# Side-chain changes in a minibinder against a diatom SCP2 domain-containing protein

The starting design is a helical minibinder of 66 residues, modelled with its first and third helices against an SCP2 domain-containing protein from Bacillariophyta. The target sequence may represent a single domain of that protein. All structures and effects described here are computed predictions, and none rests on a binding measurement.

Target: MSSTSEVFAAMSEAVAGNGGKSLQRKFKQGKVVFTINGDNVYSLDLSSPTDCKVAEGDIFDGKADLQVLCTEEVMGKMINKEIQPQQAFMKGMLKIKGKMNLAMKLTAVLAATRKKLPTSKL

Starting design: SKAERAAREADRLMWQIVDVATAPKIDKKKVYRLFRKLIKTVKDNKMKDLEPIVYDFIAMVKDFMA

Computed backbone of the complex, before any changes:
């Protein structure tokens, strides 16, 4: 299971360059805050087509379009396709606050992030 | 504006559908009534960008309830 910092480093790589451009077209503009294990906070900024980024902490000062809360274990399961993000959401394993249209696009971000992770071993 | 109110109504309906569909006892008739109301809201207000998202959302909820 990948650590939280490895996941968000991979997300940062996934949104760089042409990968970020593709995600931008799907999200149009999105400010997302992830809270992992209740206290580990990362921001994903898809609001600029040329400057998508991931940062530690809440860079939006509580004004993100989407807040996503889960455990590190749930995040790992979604990245490894052990559970689909939609199933995790409906089962309450993934708590989402914000616009539902952005929540529905979350799977694209997680898929792109997964492609940037090193091959994990059991 | 009218477009902003329609978008907020569609969002409110989607969250209401999740609440009903995840209740300990699912009222499937109410879920399907809300699906129809959501589709009508999107179509009546010509929200072309939201239409595919709404259909994906409906499919997700149907799959969960199956």
């Amino acid at each position: 299971m990948s650590s939280t910092s490895e996941v968000f480093a991979a997300m940062s790589e996934a949104v760089a360059g042409n990968g970020g451009k593709s995600l931008q077209r799907k999200f149009k503009q999105g400010k997302v805050v992830f809270t992992i294990n209740g206290d580990n906070v990362y921001s994903l900024d898809l609001s600029s087509p040329t400057d998508c980024k991931v940062a530690e902490g809440d860079i939006f000062d509580g004004k993100a379009d989407l807040q996503v809360l889960c455990t590190e274990e749930v995040m790992g399961k979604m990245i490894n396709k052990e559970i689909q993000p939609q199933q995790a959401f409906m089962k309450g394993m993934l708590k989402i606050k914000g616009k539902m249209n952005l929540a529905m696009k979350l799977t694209a971000v997680l898929a792109a992030t997964r492609k940037k992770l090193p091959t994990s071993k059991l | 504006s009218k477009a902003e109110r329609a978008a907020r109504e569609a969002d409110r309906l989607m969250w209401q559908i999740v609440d009903v569909a995840t209740a300990p006892k699912i009222d499937k008739k109410k879920v399907y009534r809300l699906f129809r109301k959501l589709i009508k809201t999107v179509k009546d207000n010509k929200m072309k960008d939201l239409e595919p998202i709404v259909y994906d959302f409906i499919a997700m909820v149907k799959d969960f309830m199956a």

On binder helix 1, Met14, Trp15 and Val18 cover a nonpolar patch formed by target Phe89 and Met100. Binder Asp11 and Trp15 hydrogen-bond to the backbone of target Met100 and Gly98, respectively. On helix 3, Phe57 lies against target Met100 and Met104, Met60 against Gln86, Phe89, Met90 and Met104, and Phe64 against Met90. Binder Ile53 meets target Asn101, Met104 and Lys105, while binder Asp49 forms a salt bridge with target Lys28.

All changes are in the binder, and each candidate is built on and compared with the best design so far.

## p.Thr22Phe and p.Phe64His

Together, p.Thr22Phe and p.Phe64His are predicted to weaken binding greatly. Beforehand, binder Thr22 grazes target Met90 and binder Phe64 rests against it. The candidate cannot be placed reliably on the target, so its contacts are unknown. Added bulk at position 22 or a more polar ring at position 64 could be responsible, and neither change is kept.

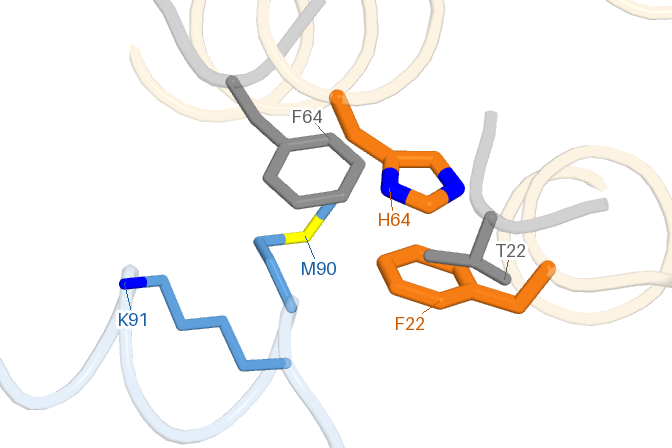
Changes p.Thr22Phe and p.Phe64His beside target Met90 and Lys91, with old side chains in gray, new ones in orange and target residues in blue. Here and below, any dashes link polar atoms that lie close in one sampled model; only those that persist from model to model count as bonds in the text.

## p.Thr22Phe

On its own, p.Thr22Phe is strongly disfavored by the calculation. Replacing the small threonine at the edge of target Met90 is enough to leave the complex without a dependable arrangement, even with binder Phe64 intact. A rigid aromatic ring may be hard to accommodate here.

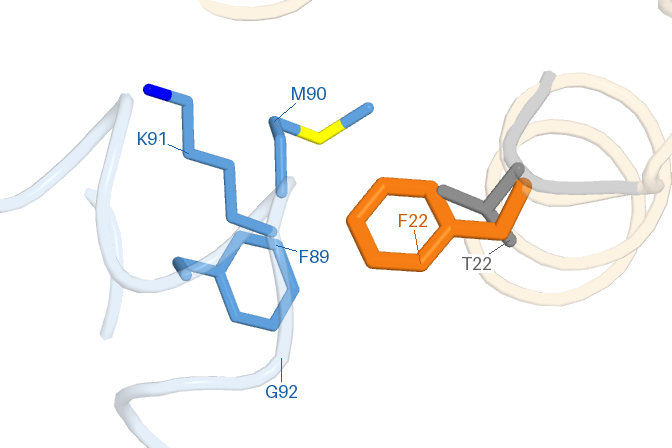
The p.Thr22Phe candidate overlaid on the earlier design's pose, with target Phe89, Met90, Lys91 and Gly92.

## p.Asp11Asn and p.Ala66Gln

Combining p.Asp11Asn with p.Ala66Gln is predicted to weaken binding sharply. Binder Asp11 originally hydrogen-bonds to the backbone of target Met100, whereas Ala66, at the binder's C terminus, has no lasting contact. The candidate's position is uncertain, and this pair alone cannot show which change matters.

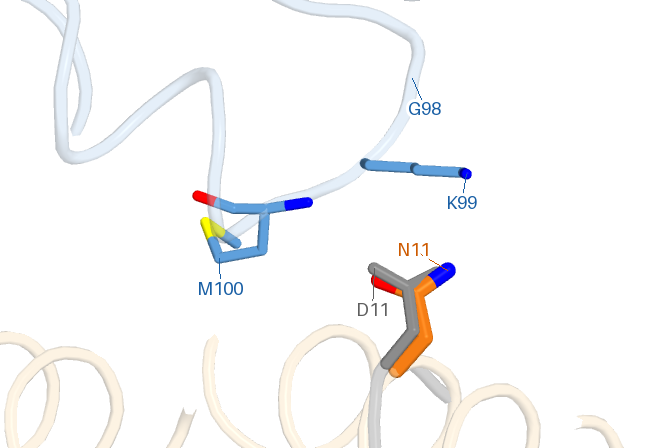
Change p.Asp11Asn near target Gly98, Lys99 and Met100, superimposed on the earlier design's pose.

## p.Asp11Asn

The calculation strongly disfavors p.Asp11Asn alone. No reliable complex emerges, so the terminal glutamine is not needed for such a loss. Asparagine is close to aspartate in size and could in principle still bond to the backbone of target Met100, which leaves the result unexplained by contacts. The starting design remains the best design so far.

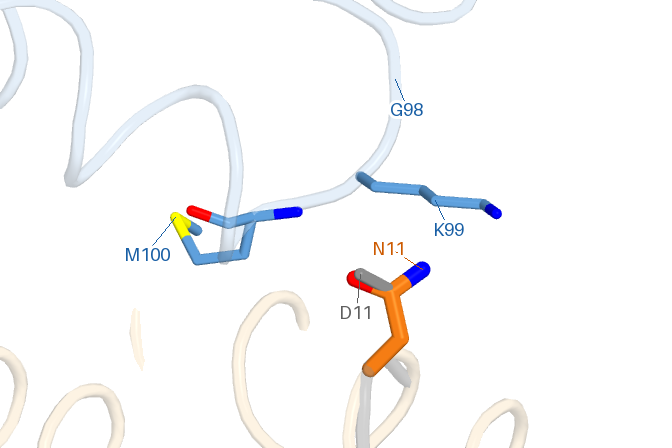
The p.Asp11Asn candidate laid over the earlier design's pose, with target Gly98, Lys99 and Met100.

## p.Asp11Asn and p.Thr22Lys

The pairing of p.Asp11Asn with p.Thr22Lys is predicted to strengthen binding greatly, and both changes are carried forward. Binder Asn11 retains the hydrogen bond to the backbone of target Met100. Further along helix 1, Lys22 lies against target Met90, which threonine only brushed.

Lysine's long, flexible hydrocarbon stem may suit the methionine while allowing its charged tip to stay solvated. Adding it reverses the outcome seen with Asn11 alone. However, p.Thr22Lys is never examined by itself, so whether Asn11 contributes or is merely tolerated remains open.

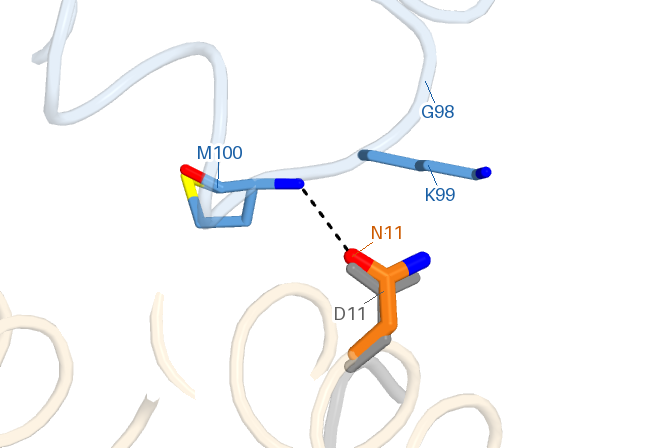
Change p.Asp11Asn beside target Gly98, Lys99 and Met100.

## p.Ile53Thr

In helix 3, p.Ile53Thr is favored by the calculation and joins the best design so far. Isoleucine contacts target Asn101, Met104 and Lys105, whereas threonine keeps Asn101 and Met104 and no longer reaches Lys105. A smaller side chain with a hydroxyl group plausibly suits this partly polar surface, although no new hydrogen bond to the target appears.

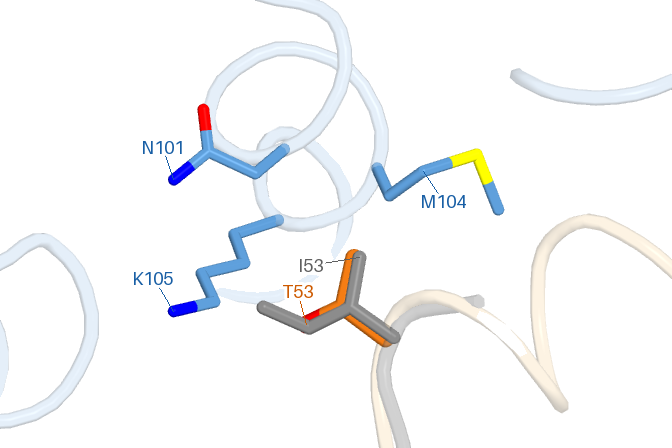
Change p.Ile53Thr with target Asn101, Met104 and Lys105.

## p.Leu50Glu

The change p.Leu50Glu is predicted to weaken binding and is set aside. Both leucine and glutamate rest against target Asn101, so no lost partner accounts for the difference. One possibility is that the carboxylate sheds some water at the interface without gaining a compensating salt bridge.

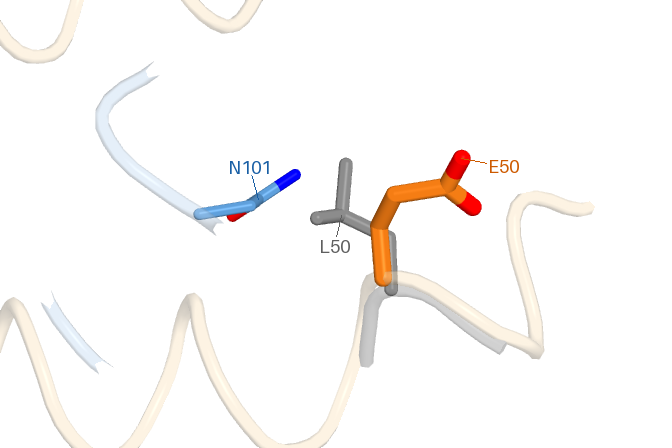
Change p.Leu50Glu next to target Asn101.

## p.Leu50Tyr

With p.Leu50Tyr, predicted binding is essentially unchanged. Tyrosine takes over leucine's contact with target Asn101 and adds no other. The position appears to have room for a larger uncharged side chain without benefiting from it, and Leu50 stays.

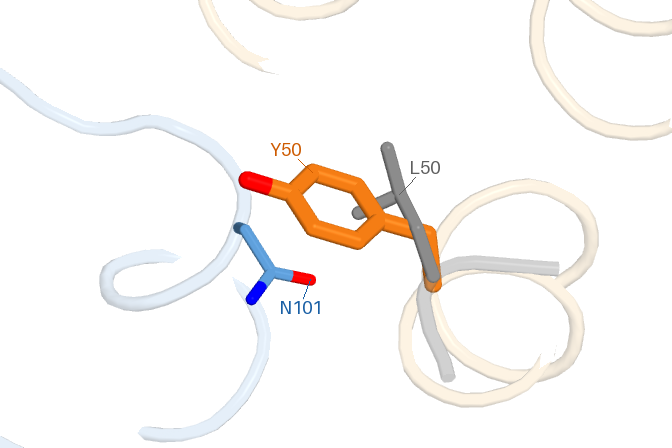
Change p.Leu50Tyr next to target Asn101.

## p.Met60Ile

The calculation heavily disfavors p.Met60Ile. Binder Met60 reaches across target Gln86, Phe89, Met90 and Met104, but isoleucine retains only Gln86. Both side chains are nonpolar, so the loss probably reflects shape. Methionine is long and flexible, while isoleucine branches near the backbone and seems unable to extend to the target's hydrophobic residues.

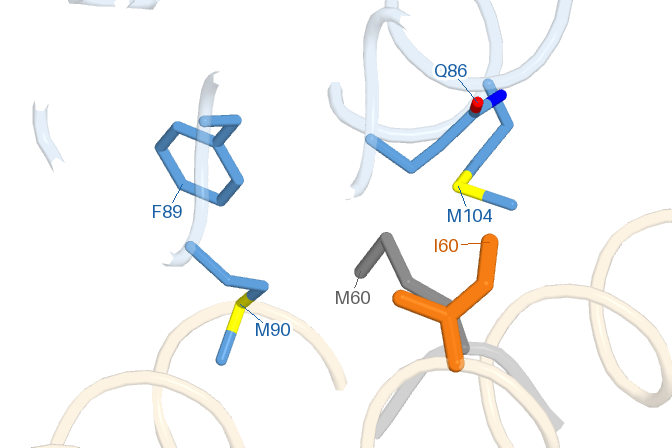
Change p.Met60Ile among target Gln86, Phe89, Met90 and Met104.

## p.Trp15Leu

Introducing p.Trp15Leu is predicted to weaken binding severely. In the best design so far, Trp15 lies against target Phe89, Ile96 and Met100 and hydrogen-bonds to the backbone of Gly98. Leucine makes only a glancing contact with target Met100, and it has neither the broad indole surface nor a side-chain hydrogen-bond donor. Binder Met60 also loses its contact with target Phe89, suggesting that the tryptophan helps seat helix 3 as well.

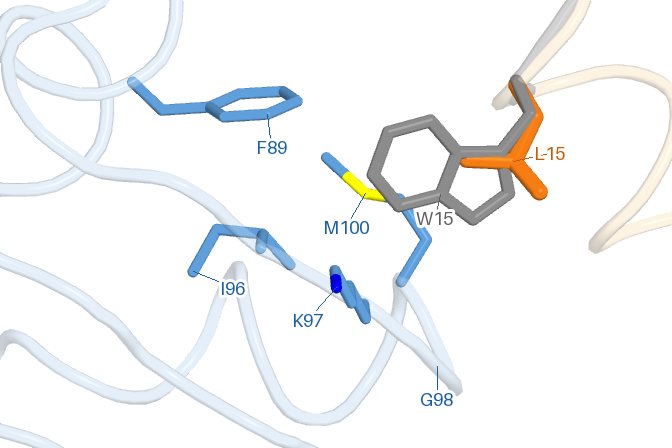
Change p.Trp15Leu with target Phe89, Ile96, Lys97, Gly98 and Met100.

## p.Phe57Lys

The p.Phe57Lys candidate is strongly disfavored by the calculation. Binder Phe57 sits against target Met100 and Met104, an example of the common pairing of aromatic rings with methionine. With lysine, no trustworthy placement is found. Removing the ring and bringing a charge to this nonpolar patch are both likely costs.

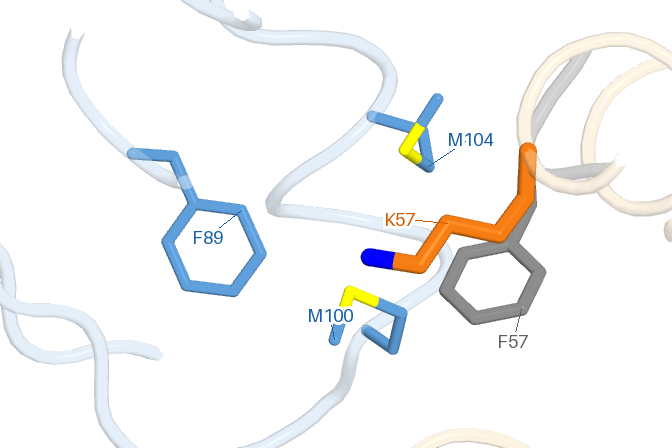
Change p.Phe57Lys overlaid on the earlier design's pose, with target Phe89, Met100 and Met104.

## p.Val18Ile

In helix 1, p.Val18Ile is predicted to strengthen binding and is carried forward. Valine contacts target Phe89, and isoleucine, larger by one carbon, spans both Phe89 and Met90. Binder Lys22, one helical turn away, also gains a hydrogen bond to the backbone of target Met90. The extra carbon probably fills space over the hydrophobic patch while preserving valine's branched character.

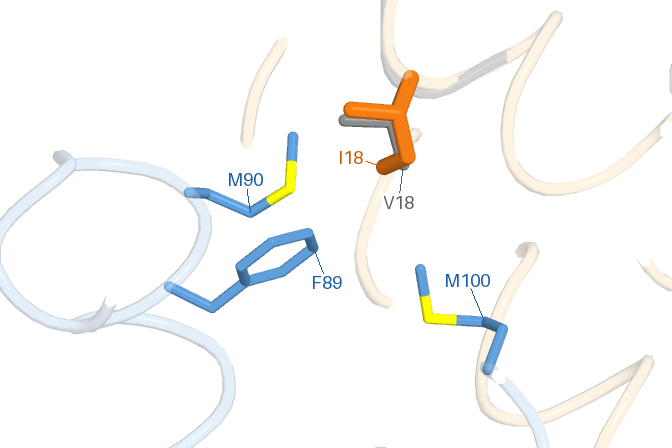
Change p.Val18Ile beside target Phe89, Met90 and Met100.

## p.Lys22Phe and p.Asp63Glu

Made together, p.Lys22Phe and p.Asp63Glu are heavily disfavored by the calculation. Binder Lys22 both leans on target Met90 and bonds to its backbone, while binder Asp63 has no persistent target contact. The candidate has no well-defined placement. Loss of the lysine is the likelier cause, though this pair does not isolate it.

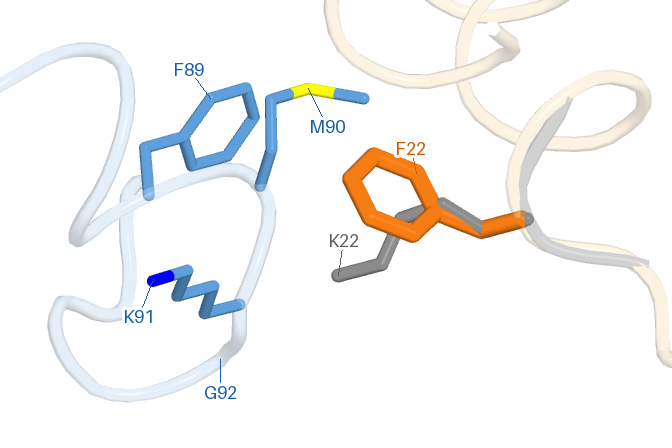
Change p.Lys22Phe superimposed on the earlier design's pose, with target Phe89, Met90, Lys91 and Gly92.

## p.Lys22Phe and p.Arg33Lys

A candidate carrying p.Lys22Phe and p.Arg33Lys is predicted to bind far more weakly. Binder Arg33 lies on helix 2 without a stable target contact, and lysine preserves its charge. The complex is again uncertain, which casts suspicion on the shared change facing target Met90.

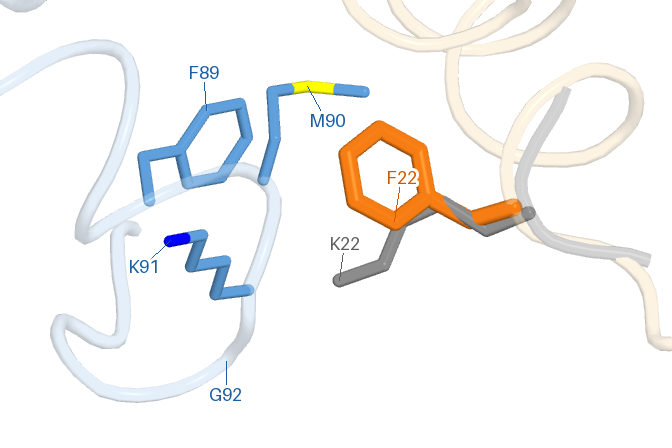
Target Phe89, Met90, Lys91 and Gly92 around p.Lys22Phe, with the candidate laid over the earlier design's pose.

## p.Leu50Glu in the Ile18 background

Applied to the design that now carries Ile18, p.Leu50Glu is strongly disfavored by the calculation. Binder Leu50 still contacts target Asn101, but this time the glutamate candidate cannot be positioned with confidence. The direction agrees with the earlier result, although the contacts do not explain the larger penalty.

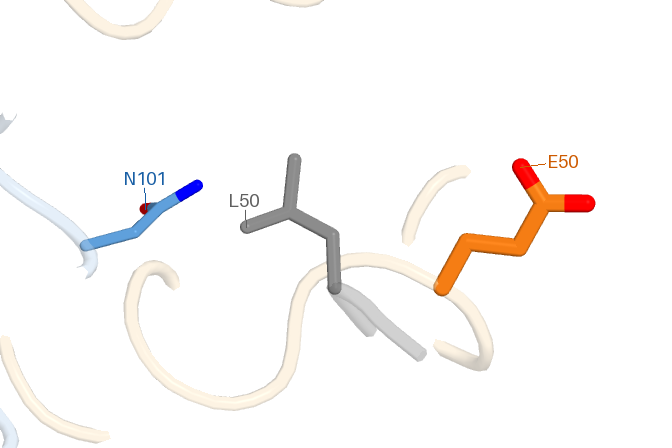
Change p.Leu50Glu with target Asn101.

## p.Lys22Phe

By itself, p.Lys22Phe is predicted to weaken binding greatly. The binder has no reliable placement, so this change suffices without those at positions 33 and 63. A phenylalanine side chain cannot reproduce lysine's hydrogen bond to the backbone of target Met90. Yet it also fares far worse than threonine, which lacks that bond, so the ring's bulk or rigidity probably matters too.

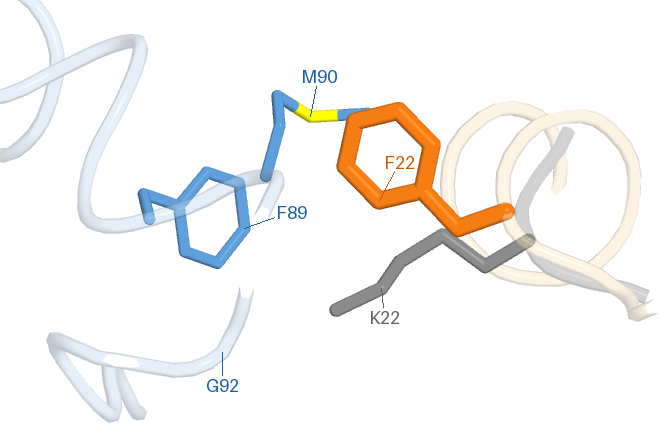
Change p.Lys22Phe overlaid on the earlier design's pose, near target Phe89, Met90 and Gly92.

## p.Lys48Tyr

The calculation neither favors nor disfavors p.Lys48Tyr to any clear degree. Neither side chain at this helix 3 position maintains contact with the target, which may be why exchanging a charge for an aromatic ring matters so little. Lys48 is retained.

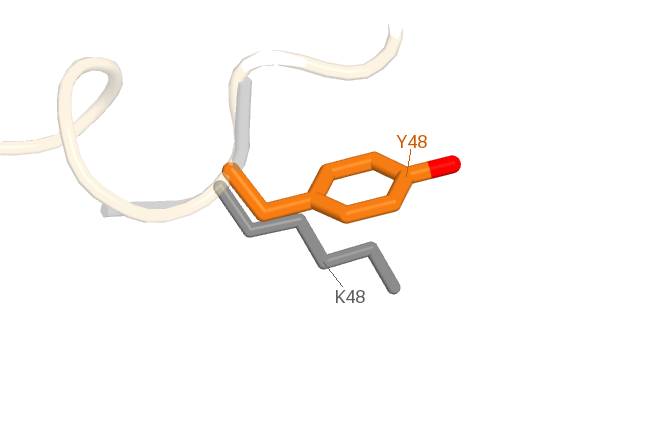
Change p.Lys48Tyr, with no target residue near enough to be drawn.

## p.Asn11Val

The change p.Asn11Val is predicted to weaken binding sharply. Binder Asn11 hydrogen-bonds to the backbone of target Met100, and the valine candidate yields no dependable complex. Valine's lack of a polar group and its branching near the backbone may both contribute. Hydrogen-bonding ability cannot be the whole explanation at this position, since asparagine itself is disfavored alongside Thr22.

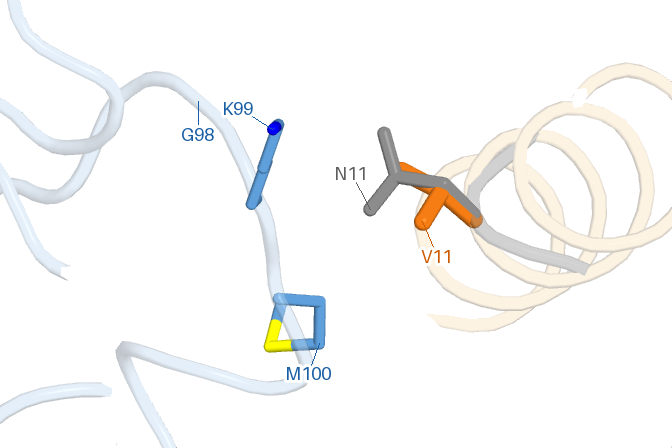
Change p.Asn11Val superimposed on the earlier design's pose, with target Gly98, Lys99 and Met100.

## p.Lys22Phe and p.Phe64His

The combination of p.Lys22Phe and p.Phe64His is strongly disfavored by the calculation. It replaces residues that meet target Met90 from helices 1 and 3, and the resulting placement is unreliable. Because Phe22 alone already causes a large loss, the effect of His64 cannot be judged.

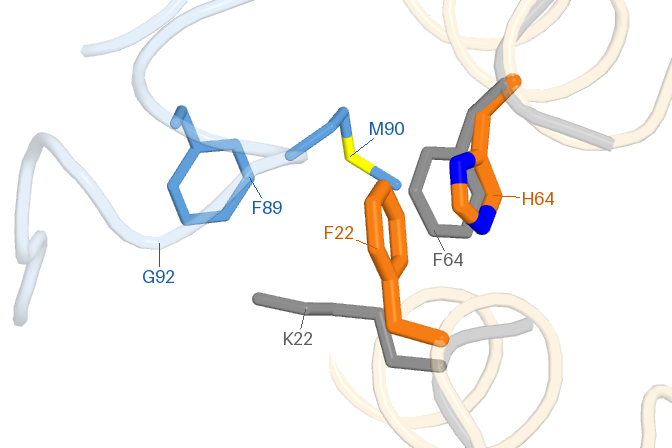
Changes p.Lys22Phe and p.Phe64His laid over the earlier design's pose, with target Phe89, Met90 and Gly92.

## The design with p.Asp11Asn, p.Val18Ile, p.Thr22Lys and p.Ile53Thr

The best design overall carries these four changes. It is predicted to bind far more strongly than the starting design, and its interface is modelled with confidence.

Final design: SKAERAAREANRLMWQIIDVAKAPKIDKKKVYRLFRKLIKTVKDNKMKDLEPTVYDFIAMVKDFMA

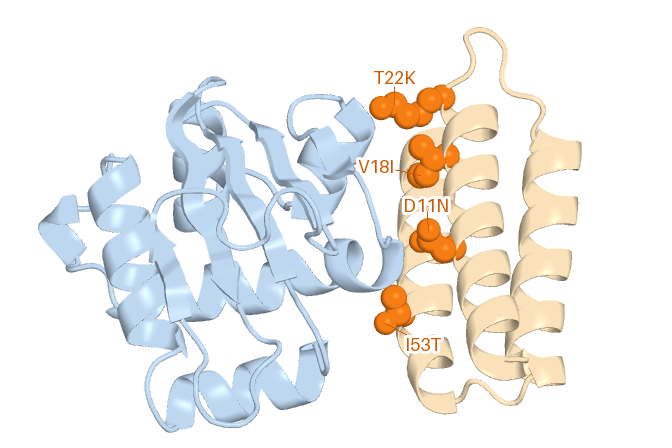
The whole final complex, with the target in pale blue, the binder in pale orange and side chains that differ from the start as orange spheres.

## What the predictions favor against this target

The predictions favor a binder that covers target Phe89, Met90, Met100 and Met104 with well-fitted nonpolar side chains. Binder Trp15 supplies a broad ring and a hydrogen bond to the target Gly98 backbone, Phe57 an aromatic face between methionines, and Met60 a long, flexible reach. Isoleucine is preferred to valine at position 18. Binder Met14 and Phe64 complete this surface, though neither is varied alone.

Around that patch, the calculation favors binder Asn11 and Lys22 as a pair, bonded to the backbone of target Met100 and Met90, respectively. Near target Asn101, it prefers the small, polar threonine to isoleucine at binder position 53 and accepts uncharged leucine or tyrosine at position 50.

The binder substitutions to avoid, according to these predictions, are phenylalanine at 22, glutamate at 50, lysine at 57 and valine at 11, along with nonpolar replacements of shorter reach at 15 and 60. Positions 11 and 22 are best judged together, because Asn11 is favored here only in the company of Lys22.